# Mutating an antibody Fv against SsrA-binding protein

Target, SsrA-binding protein: MRIADNKKAIFNYHIEERFEAGMVLEGWEVKSVREGKVQLTDGYVVIRGGELFIIGCQINPLGTASTHVRPDSVRTKKLLMHKDEIRRLVGKVEQKGFTLVPLNMHWKAGKVKCEIGLAKGKGEHDKRDTIKDREGKREVERAMKSRSR

Starting Fv, with each chain numbered sequentially: VH: EVQLQESGPSLVKPSQTLSLTCSVTGDSITDDSWSWIRKFPGNKLEYMGYINFDGDTYYHPSLKSRISITRDTSKNQYYLQLNSVTTEDTATYYCASKRGDVWGAGTTVTVSS VL: DIVLTQSPATLSVTPGDSVSLSCRASQSVDLNLHWYQQKSHESPRLLIKYADIRESGIPSRFSGSGSGTDFTLSINSVETEDFGMYFCQQSHQNPYTFGGGTKLEIK

Folding the sequences together gives this model.
Amino acid sequence: MRIADNKKAIFNYHIEERFEAGMVLEGWEVKSVREGKVQLTDGYVVIRGGELFIIGCQINPLGTASTHVRPDSVRTKKLLMHKDEIRRLVGKVEQKGFTLVPLNMHWKAGKVKCEIGLAKGKGEHDKRDTIKDREGKREVERAMKSRSR
Amino acid sequence: EVQLQESGPSLVKPSQTLSLTCSVTGDSITDDSWSWIRKFPGNKLEYMGYINFDGDTYYHPSLKSRISITRDTSKNQYYLQLNSVTTEDTATYYCASKRGDVWGAGTTVTVSS
Amino acid sequence: DIVLTQSPATLSVTPGDSVSLSCRASQSVDLNLHWYQQKSHESPRLLIKYADIRESGIPSRFSGSGSGTDFTLSINSVETEDFGMYFCQQSHQNPYTFGGGTKLEIK
Repeated sequence: MRIADNKKAIFNYHIEERFEAGMVLEGWEVKSVREGKVQLTDGYVVIRGGELFIIGCQINPLGTASTHVRPDSVRTKKLLMHKDEIRRLVGKVEQKGFTLVPLNMHWKAGKVKCEIGLAKGKGEHDKRDTIKDREGKREVERAMKSRSR
Repeated sequence: EVQLQESGPSLVKPSQTLSLTCSVTGDSITDDSWSWIRKFPGNKLEYMGYINFDGDTYYHPSLKSRISITRDTSKNQYYLQLNSVTTEDTATYYCASKRGDVWGAGTTVTVSS
Repeated sequence: DIVLTQSPATLSVTPGDSVSLSCRASQSVDLNLHWYQQKSHESPRLLIKYADIRESGIPSRFSGSGSGTDFTLSINSVETEDFGMYFCQQSHQNPYTFGGGTKLEIK
């Protein structure tokens, strides 16, 4: 079940490969995730000390609960992936021009997961082609509705 | 490409309310978080606050009693309102994405009698 | 509030020189430190995000390093278009704060 999408990732990057990781969340963060208080578009994934972290992933606390502490909605969060898979990912990221971006967050077997993309930035030409594809699809959908009348 | 453009008065009298508009093109304002930042004479920058993707706001504590950041999703605009201004509020005001990758050109606001 | 202290305040160099600009935080900001350039009569321009990630379109002569409290922006072989103000900014803890800036000027 989908929690949040990084709509900007597809617009801004060519996604070469996708990976799934667990997320280490605090209890208040899990509650916020259930309510969709998550923003991924500012996020990046980094590798530090052989481990994965997501930075810039915003999770807003719920309401004005009596515990006013820990308002750090953008704290660095650890991602969980097998060590062998991390080592393979390190090798790929060291190739020039690649970065790691979060693509989505979702529920799997009661746990919060993050899909990660090995990404390379798009040029302006590529972005224009993506926009044209979406506009063309909408035109076809409108034409089909008109014919059904 | 995303573009931001500030609009509003260049001169405001002390004790009045400063109101600025940021018009956003190339992005939906509900898909991102958006900030107001100002630069004082002397090159000092202050992060005034931001409005999140879900509409929640954060304000600098020193401004909290007089600042409001709101948005109008139908116009794809977000706004700064700063009440009870003084000459110390004279600055260049910028709208920007919270990520900091896109900025408006800035608008200089002078607070003077 | 987290205070960011930039040094030096002014750095006078000749085009072609390589330079390093320092930003020190009053407490750890982890990797949540960003670098901006602002030239006269222009808006700030994001150079480096999260300590060492170069923003798209930024020349490779710019690089960032550091974590925690000590951060460095490096410019390898300064070009004439690089002169201006440089600011660090933290997004670790509200309120977000800027450093006082370093002016990079021609000698």

All structures and binding effects here are computed predictions, and none has been measured.

## Step 1: light H92N

Light H92, in CDR-L3, only grazes target D72. H92N is predicted to be roughly neutral for binding, so the starting design remains the running best. N92 makes no lasting contact, and as the pose shifts, the salt bridge to target R48 passes from light D52 to light D30.

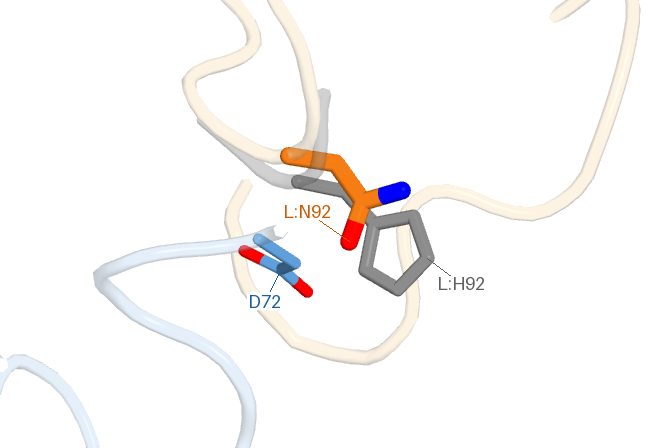
Light H92N beside target D72, with the old side chain gray, the new one orange and target residues blue. Throughout, dashed lines are the polar contacts of just the one model drawn; the text follows the consensus of the predictions, so the two can differ.

## Step 2: heavy K98I

Heavy K98, in CDR-H3, hydrogen-bonds to target Q58. With K98I, the modelled complex seems far more loosely bound, and the mutation is discarded. No reliable pose emerges. Isoleucine lacks both charge and a side-chain donor, probably a poor match for this polar patch.

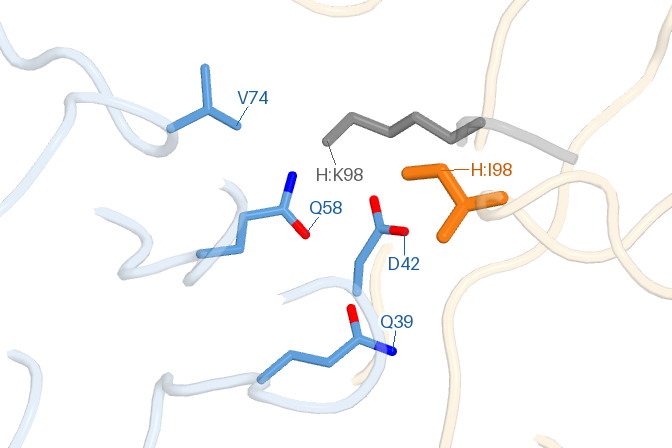
Heavy K98I with target Q39, D42, Q58 and V74.

## Step 3: light N32D

Light N32, in CDR-L1, brushes target T76. The N32D variant is dropped, with much weaker predicted binding. Its placement is uncertain, but since size hardly changes, the new negative charge is the likely problem, perhaps because target D72 is nearby.

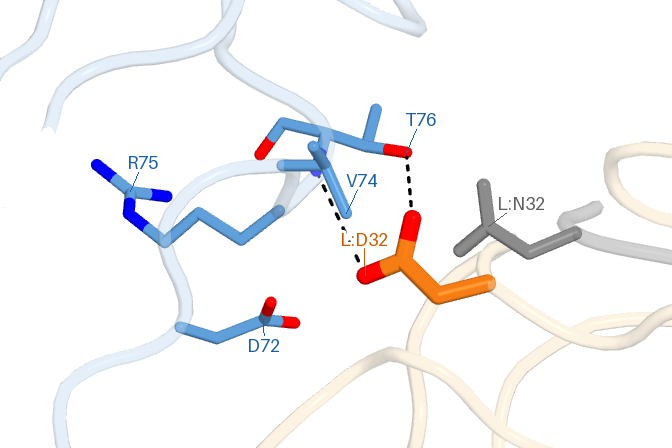
Light N32D with target D72, V74, R75 and T76.

## Step 4: heavy D32H

Heavy D32, in CDR-H1, forms a salt bridge with target K8 but also sits near the like charge of target D42. Should D32H be made, recognition is expected to deteriorate, so D32 stays. The pose is unresolved. Losing the attraction to K8 may cost more than easing the repulsion gains.

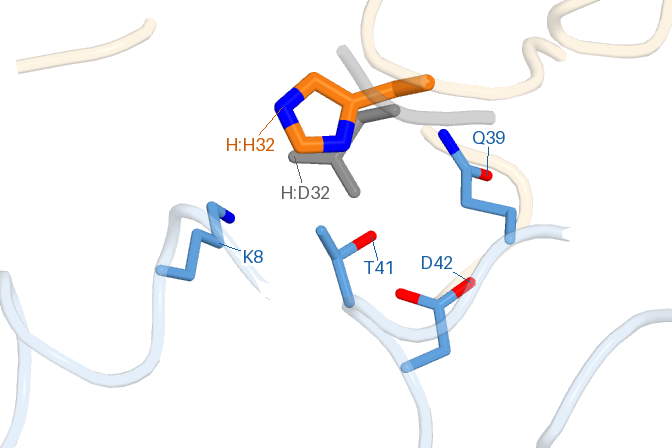
Heavy D32H with target K8, Q39, T41 and D42.

## Step 5: light L31P

Light L31, in CDR-L1, rests against target R48. Variant L31P is predicted to be strongly affinity-lowering and is rejected. It finds no dependable pose. Proline offers less nonpolar reach and constrains the backbone, which could distort the loop.

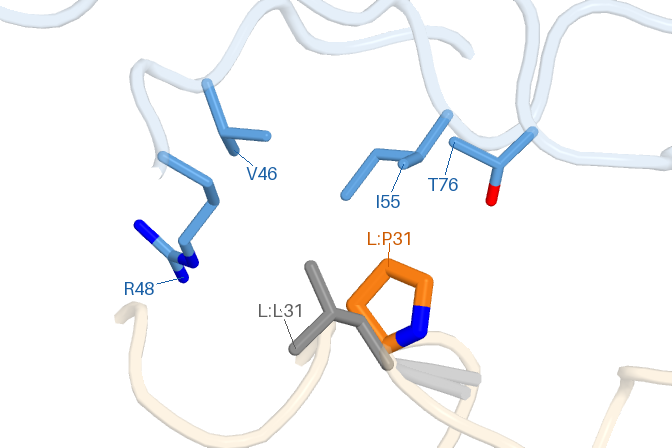
Light L31P laid onto the earlier design's pose, with target V46, R48, I55 and T76.

## Step 6: light L31Q

The same leucine, lying against target R48, now becomes glutamine. L31Q makes the Fv bind much worse in the model, so L31 stays. Again the pose is uncertain. Two such different replacements suggest that leucine's nonpolar shape suits the surface near target V46 and I55.

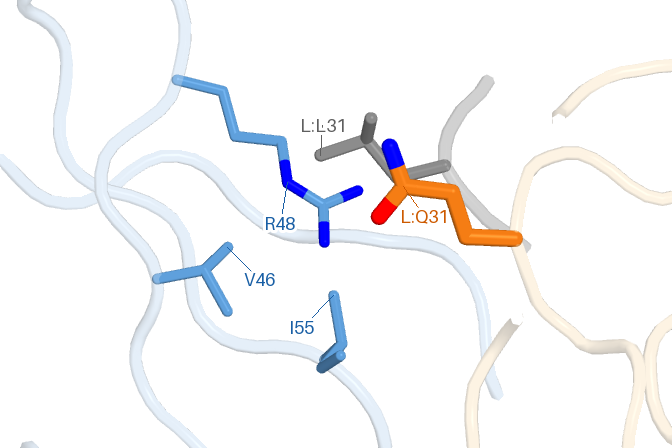
Light L31Q with target V46, R48 and I55.

## Step 7: heavy D32S and F53Y

Heavy D32 pairs with target K8, while heavy F53, in CDR-H2, lies across target K37, V38, Q39 and Q58. Together, D32S and F53Y are predicted to be unfavorable for binding, and neither is kept. Without a trustworthy pose or single variants, the lost charge and the added hydroxyl cannot be judged separately.

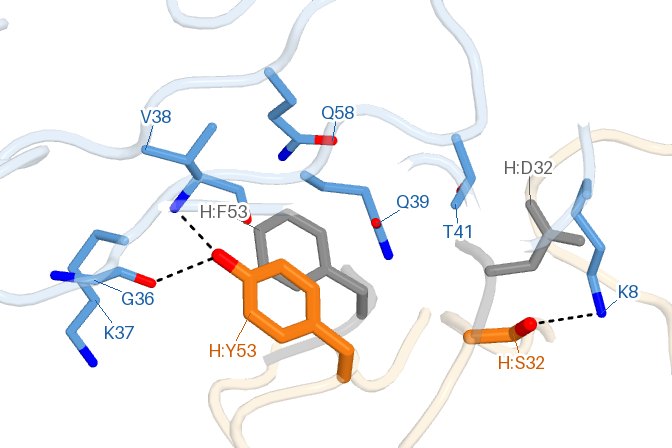
Heavy D32S and F53Y with target K8, G36, K37, V38, Q39, T41 and Q58.

## Step 8: light H92Q

Light H92 has only its marginal contact with target D72. With H92Q, the computed complex seems more loosely bound, and the mutation is set aside. No clear pose forms, and the contacts do not explain why glutamine fares worse than asparagine.

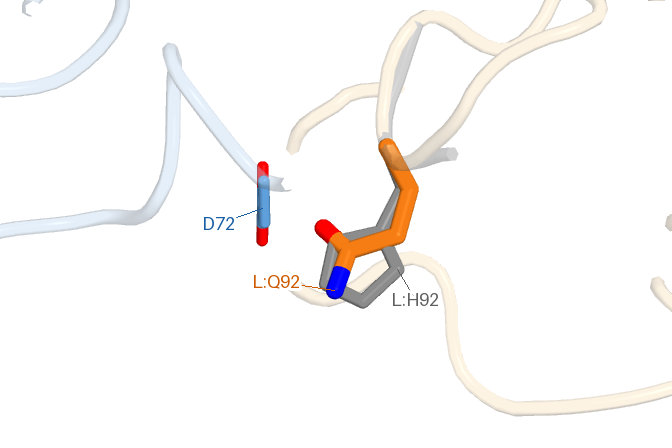
Light H92Q laid onto the earlier design's pose, with target D72.

## Step 9: heavy D32I

Heavy D32, the partner of target K8, becomes isoleucine. The D32I variant is dropped because it is predicted to bind worse. Its pose is unreliable, but a hydrocarbon side chain plausibly fits badly among charged and polar neighbors.

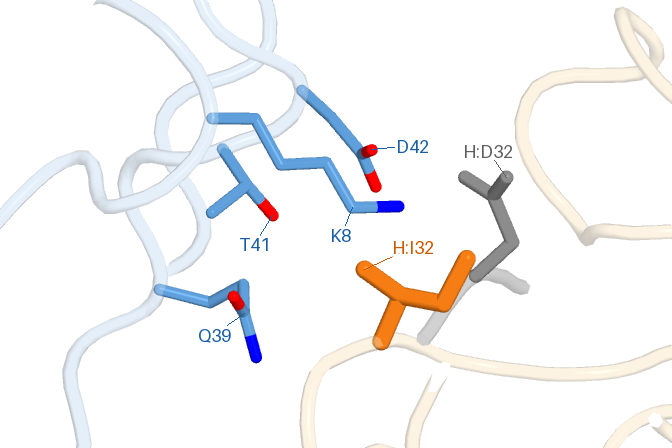
Heavy D32I with target K8, Q39, T41 and D42.

## Step 10: heavy D32K and light I53V

Heavy D32 lies between target K8 and D42, and light I53, in CDR-L2, leans on target Y44. Should D32K and I53V both be made, predicted recognition deteriorates sharply, so both are discarded. No firm pose results. Lysine could repel K8 and valine could weaken the packing, but their effects are not separated.

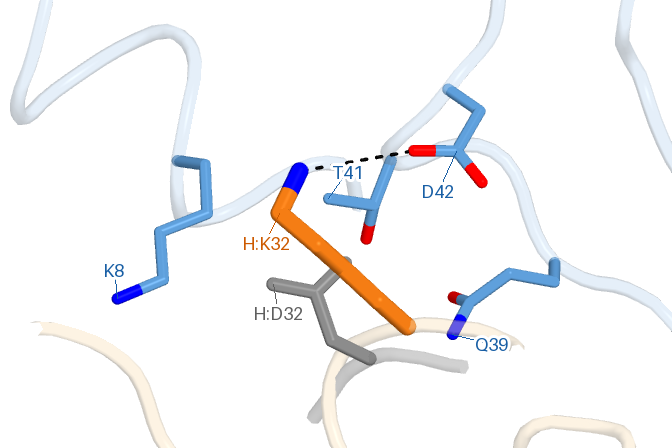
Heavy D32K with target K8, Q39, T41 and D42.

## Step 11: heavy D32V

Valine now replaces heavy D32, the acid paired with target K8. Variant D32V is computed to be affinity-lowering and is rejected, again without a settled pose. Every replacement tried here removes the carboxylate, the likeliest common cause.

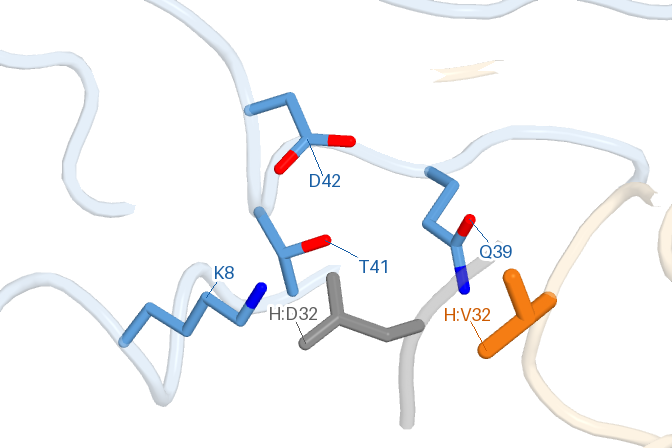
Heavy D32V with target K8, Q39, T41 and D42.

## Step 12: heavy D54Y

Heavy D54, in CDR-H2, makes a salt bridge with target K37 and a hydrogen bond to target N60. D54Y makes the Fv bind far worse in the prediction, so D54 stays. The variant cannot be placed reliably. A bulky, neutral ring probably cannot stand in for a compact acid here.

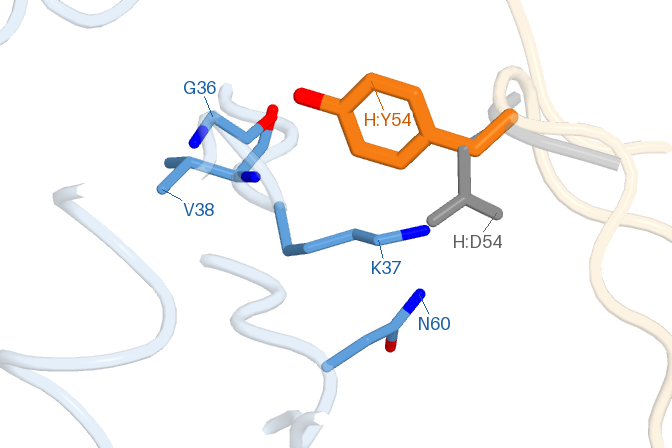
Heavy D54Y laid onto the earlier design's pose, with target G36, K37, V38 and N60.

## Step 13: light H92K

Light H92, at the edge of target D72, becomes lysine. H92K is predicted to be favorable for binding and gives the new running best. K92 forms a salt bridge with D72. The pose shifts, with light Y50 gaining a hydrogen bond to the target D42 backbone and light L31 leaving target R48. Positive charge likely supplies what asparagine and glutamine could not.

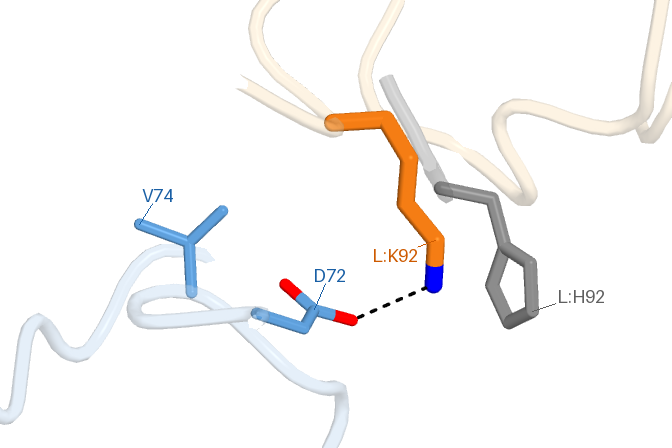
Light H92K with target D72 and V74.

## Step 14: light N32F

In the running best, light N32 just reaches target V74. With N32F, the modelled complex seems about as tightly bound, and the mutation is not adopted. F32 packs against V74, but the pose moves and light L31 loses its packing on target I55. The two changes may cancel.

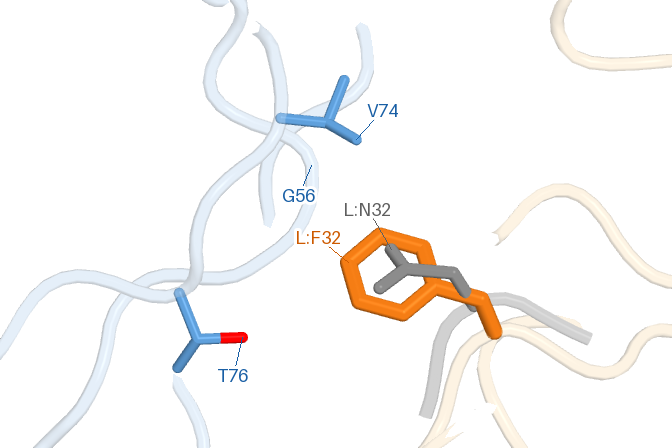
Light N32F with target G56, V74 and T76.

## Step 15: heavy F53A

Heavy F53 now rests on target V38 and Q39. The F53A variant is a keeper, with better predicted binding, and becomes the running best.

A53 has no persistent contact, but the pose adjusts. Heavy N52 packs against target Q39, heavy D54 hydrogen-bonds to it, and heavy D32 packs against target K8. Three heavy-chain links are lost: D31 to target K7, N52 to target Q58 and D54 to target K37. Removing the ring may let its neighbors settle around Q39.

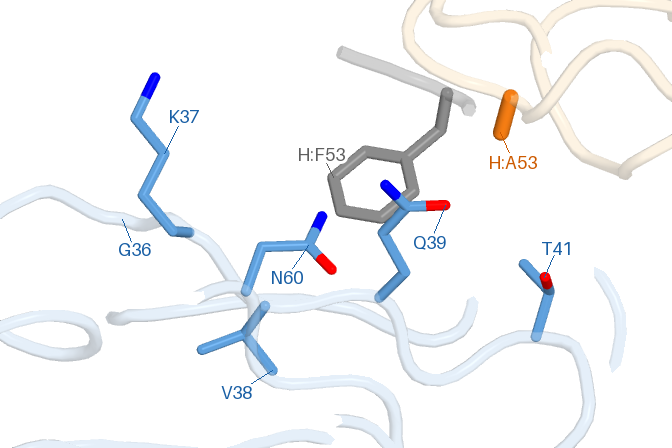
Heavy F53A with target G36, K37, V38, Q39, T41 and N60.

## Step 16: light E55M

Light E55, in CDR-L2, has no stable contact with the target. Should E55M be made, recognition is expected to improve, and it joins the running best.

M55 only skims target Y44. In the shifted pose, light K49 forms a salt bridge with target D42, light Y50 hydrogen-bonds to D42, and heavy D31 regains target K7. Heavy D32 loses both its bridge to target K8 and its repulsion with D42, while heavy K98 loses a bridge to D42. The benefit looks indirect, perhaps because removing an acid frees K49.

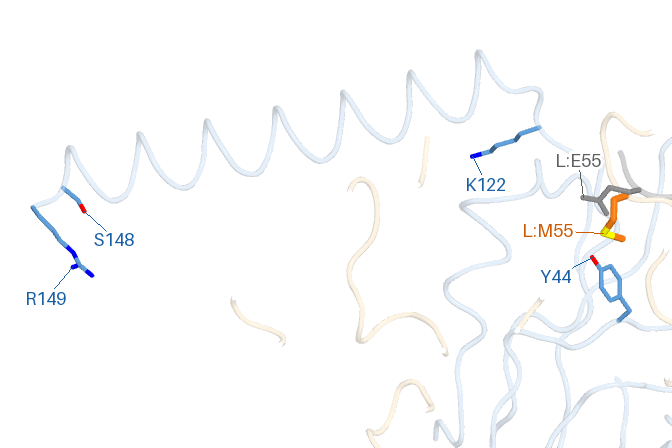
Light E55M with target Y44, K122, S148 and R149.

## Step 17: heavy D27Y and Y58V

Heavy D27, in CDR-H1, forms a salt bridge with target K8, while heavy Y58, in CDR-H2, makes no sustained contact. The double variant is predicted to be affinity-enhancing, and both mutations are carried forward.

Y27 packs against target K8 and F11 and hydrogen-bonds to the K8 backbone, whereas V58 stays out of contact. As the pose shifts, heavy D32 hydrogen-bonds to target T41, heavy R99 bonds to its backbone, and heavy K98 recovers target D42. An aromatic ring plausibly suits this helix face, but neither mutation is tested alone.

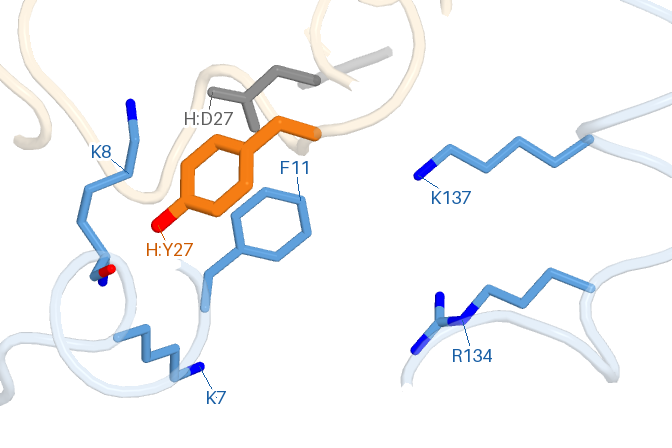
Heavy D27Y with target K7, K8, F11, R134 and K137.

## What this target wants from a binder

The best design combines heavy D27Y, F53A and Y58V with light E55M and H92K. It has a confidently modelled interface and is predicted to bind far better than the start.

Final Fv: VH: EVQLQESGPSLVKPSQTLSLTCSVTGYSITDDSWSWIRKFPGNKLEYMGYINADGDTVYHPSLKSRISITRDTSKNQYYLQLNSVTTEDTATYYCASKRGDVWGAGTTVTVSS VL: DIVLTQSPATLSVTPGDSVSLSCRASQSVDLNLHWYQQKSHESPRLLIKYADIRMSGIPSRFSGSGSGTDFTLSINSVETEDFGMYFCQQSKQNPYTFGGGTKLEIK

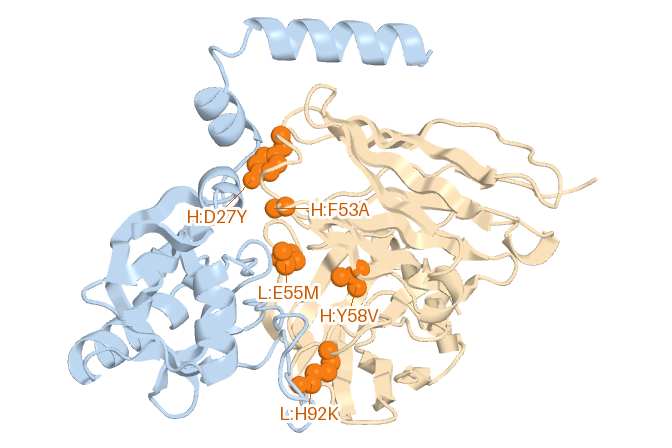
The whole final complex, with the target pale blue, the binder pale orange and side chains that differ from the start as orange spheres.

The predictions favor matched charges. Acids at heavy 31, 32 and 56 and light 52 meet target K7, K8, K37 and R48, respectively. Lysines at heavy 98 and light 92 meet target D42 and D72. Heavy R99 engages target T41, D42 and Y44, while heavy Y50 and K98 hydrogen-bond to target Q58.

Aromatic and aliphatic side chains supply the packing. Heavy Y27 and V2 cover target F11, and light K49, Y50 and I53 gather around target Y44. Near target Q39, the models prefer a small residue at heavy 53 flanked by polar N52 and D54.

The predictions argue against removing the acids at heavy 32 and 54, putting isoleucine at heavy 98, or placing an acid at light 32. They also disfavor glutamine at light 92 and proline or glutamine at light 31, even though L31 has no steady contact in the final pose.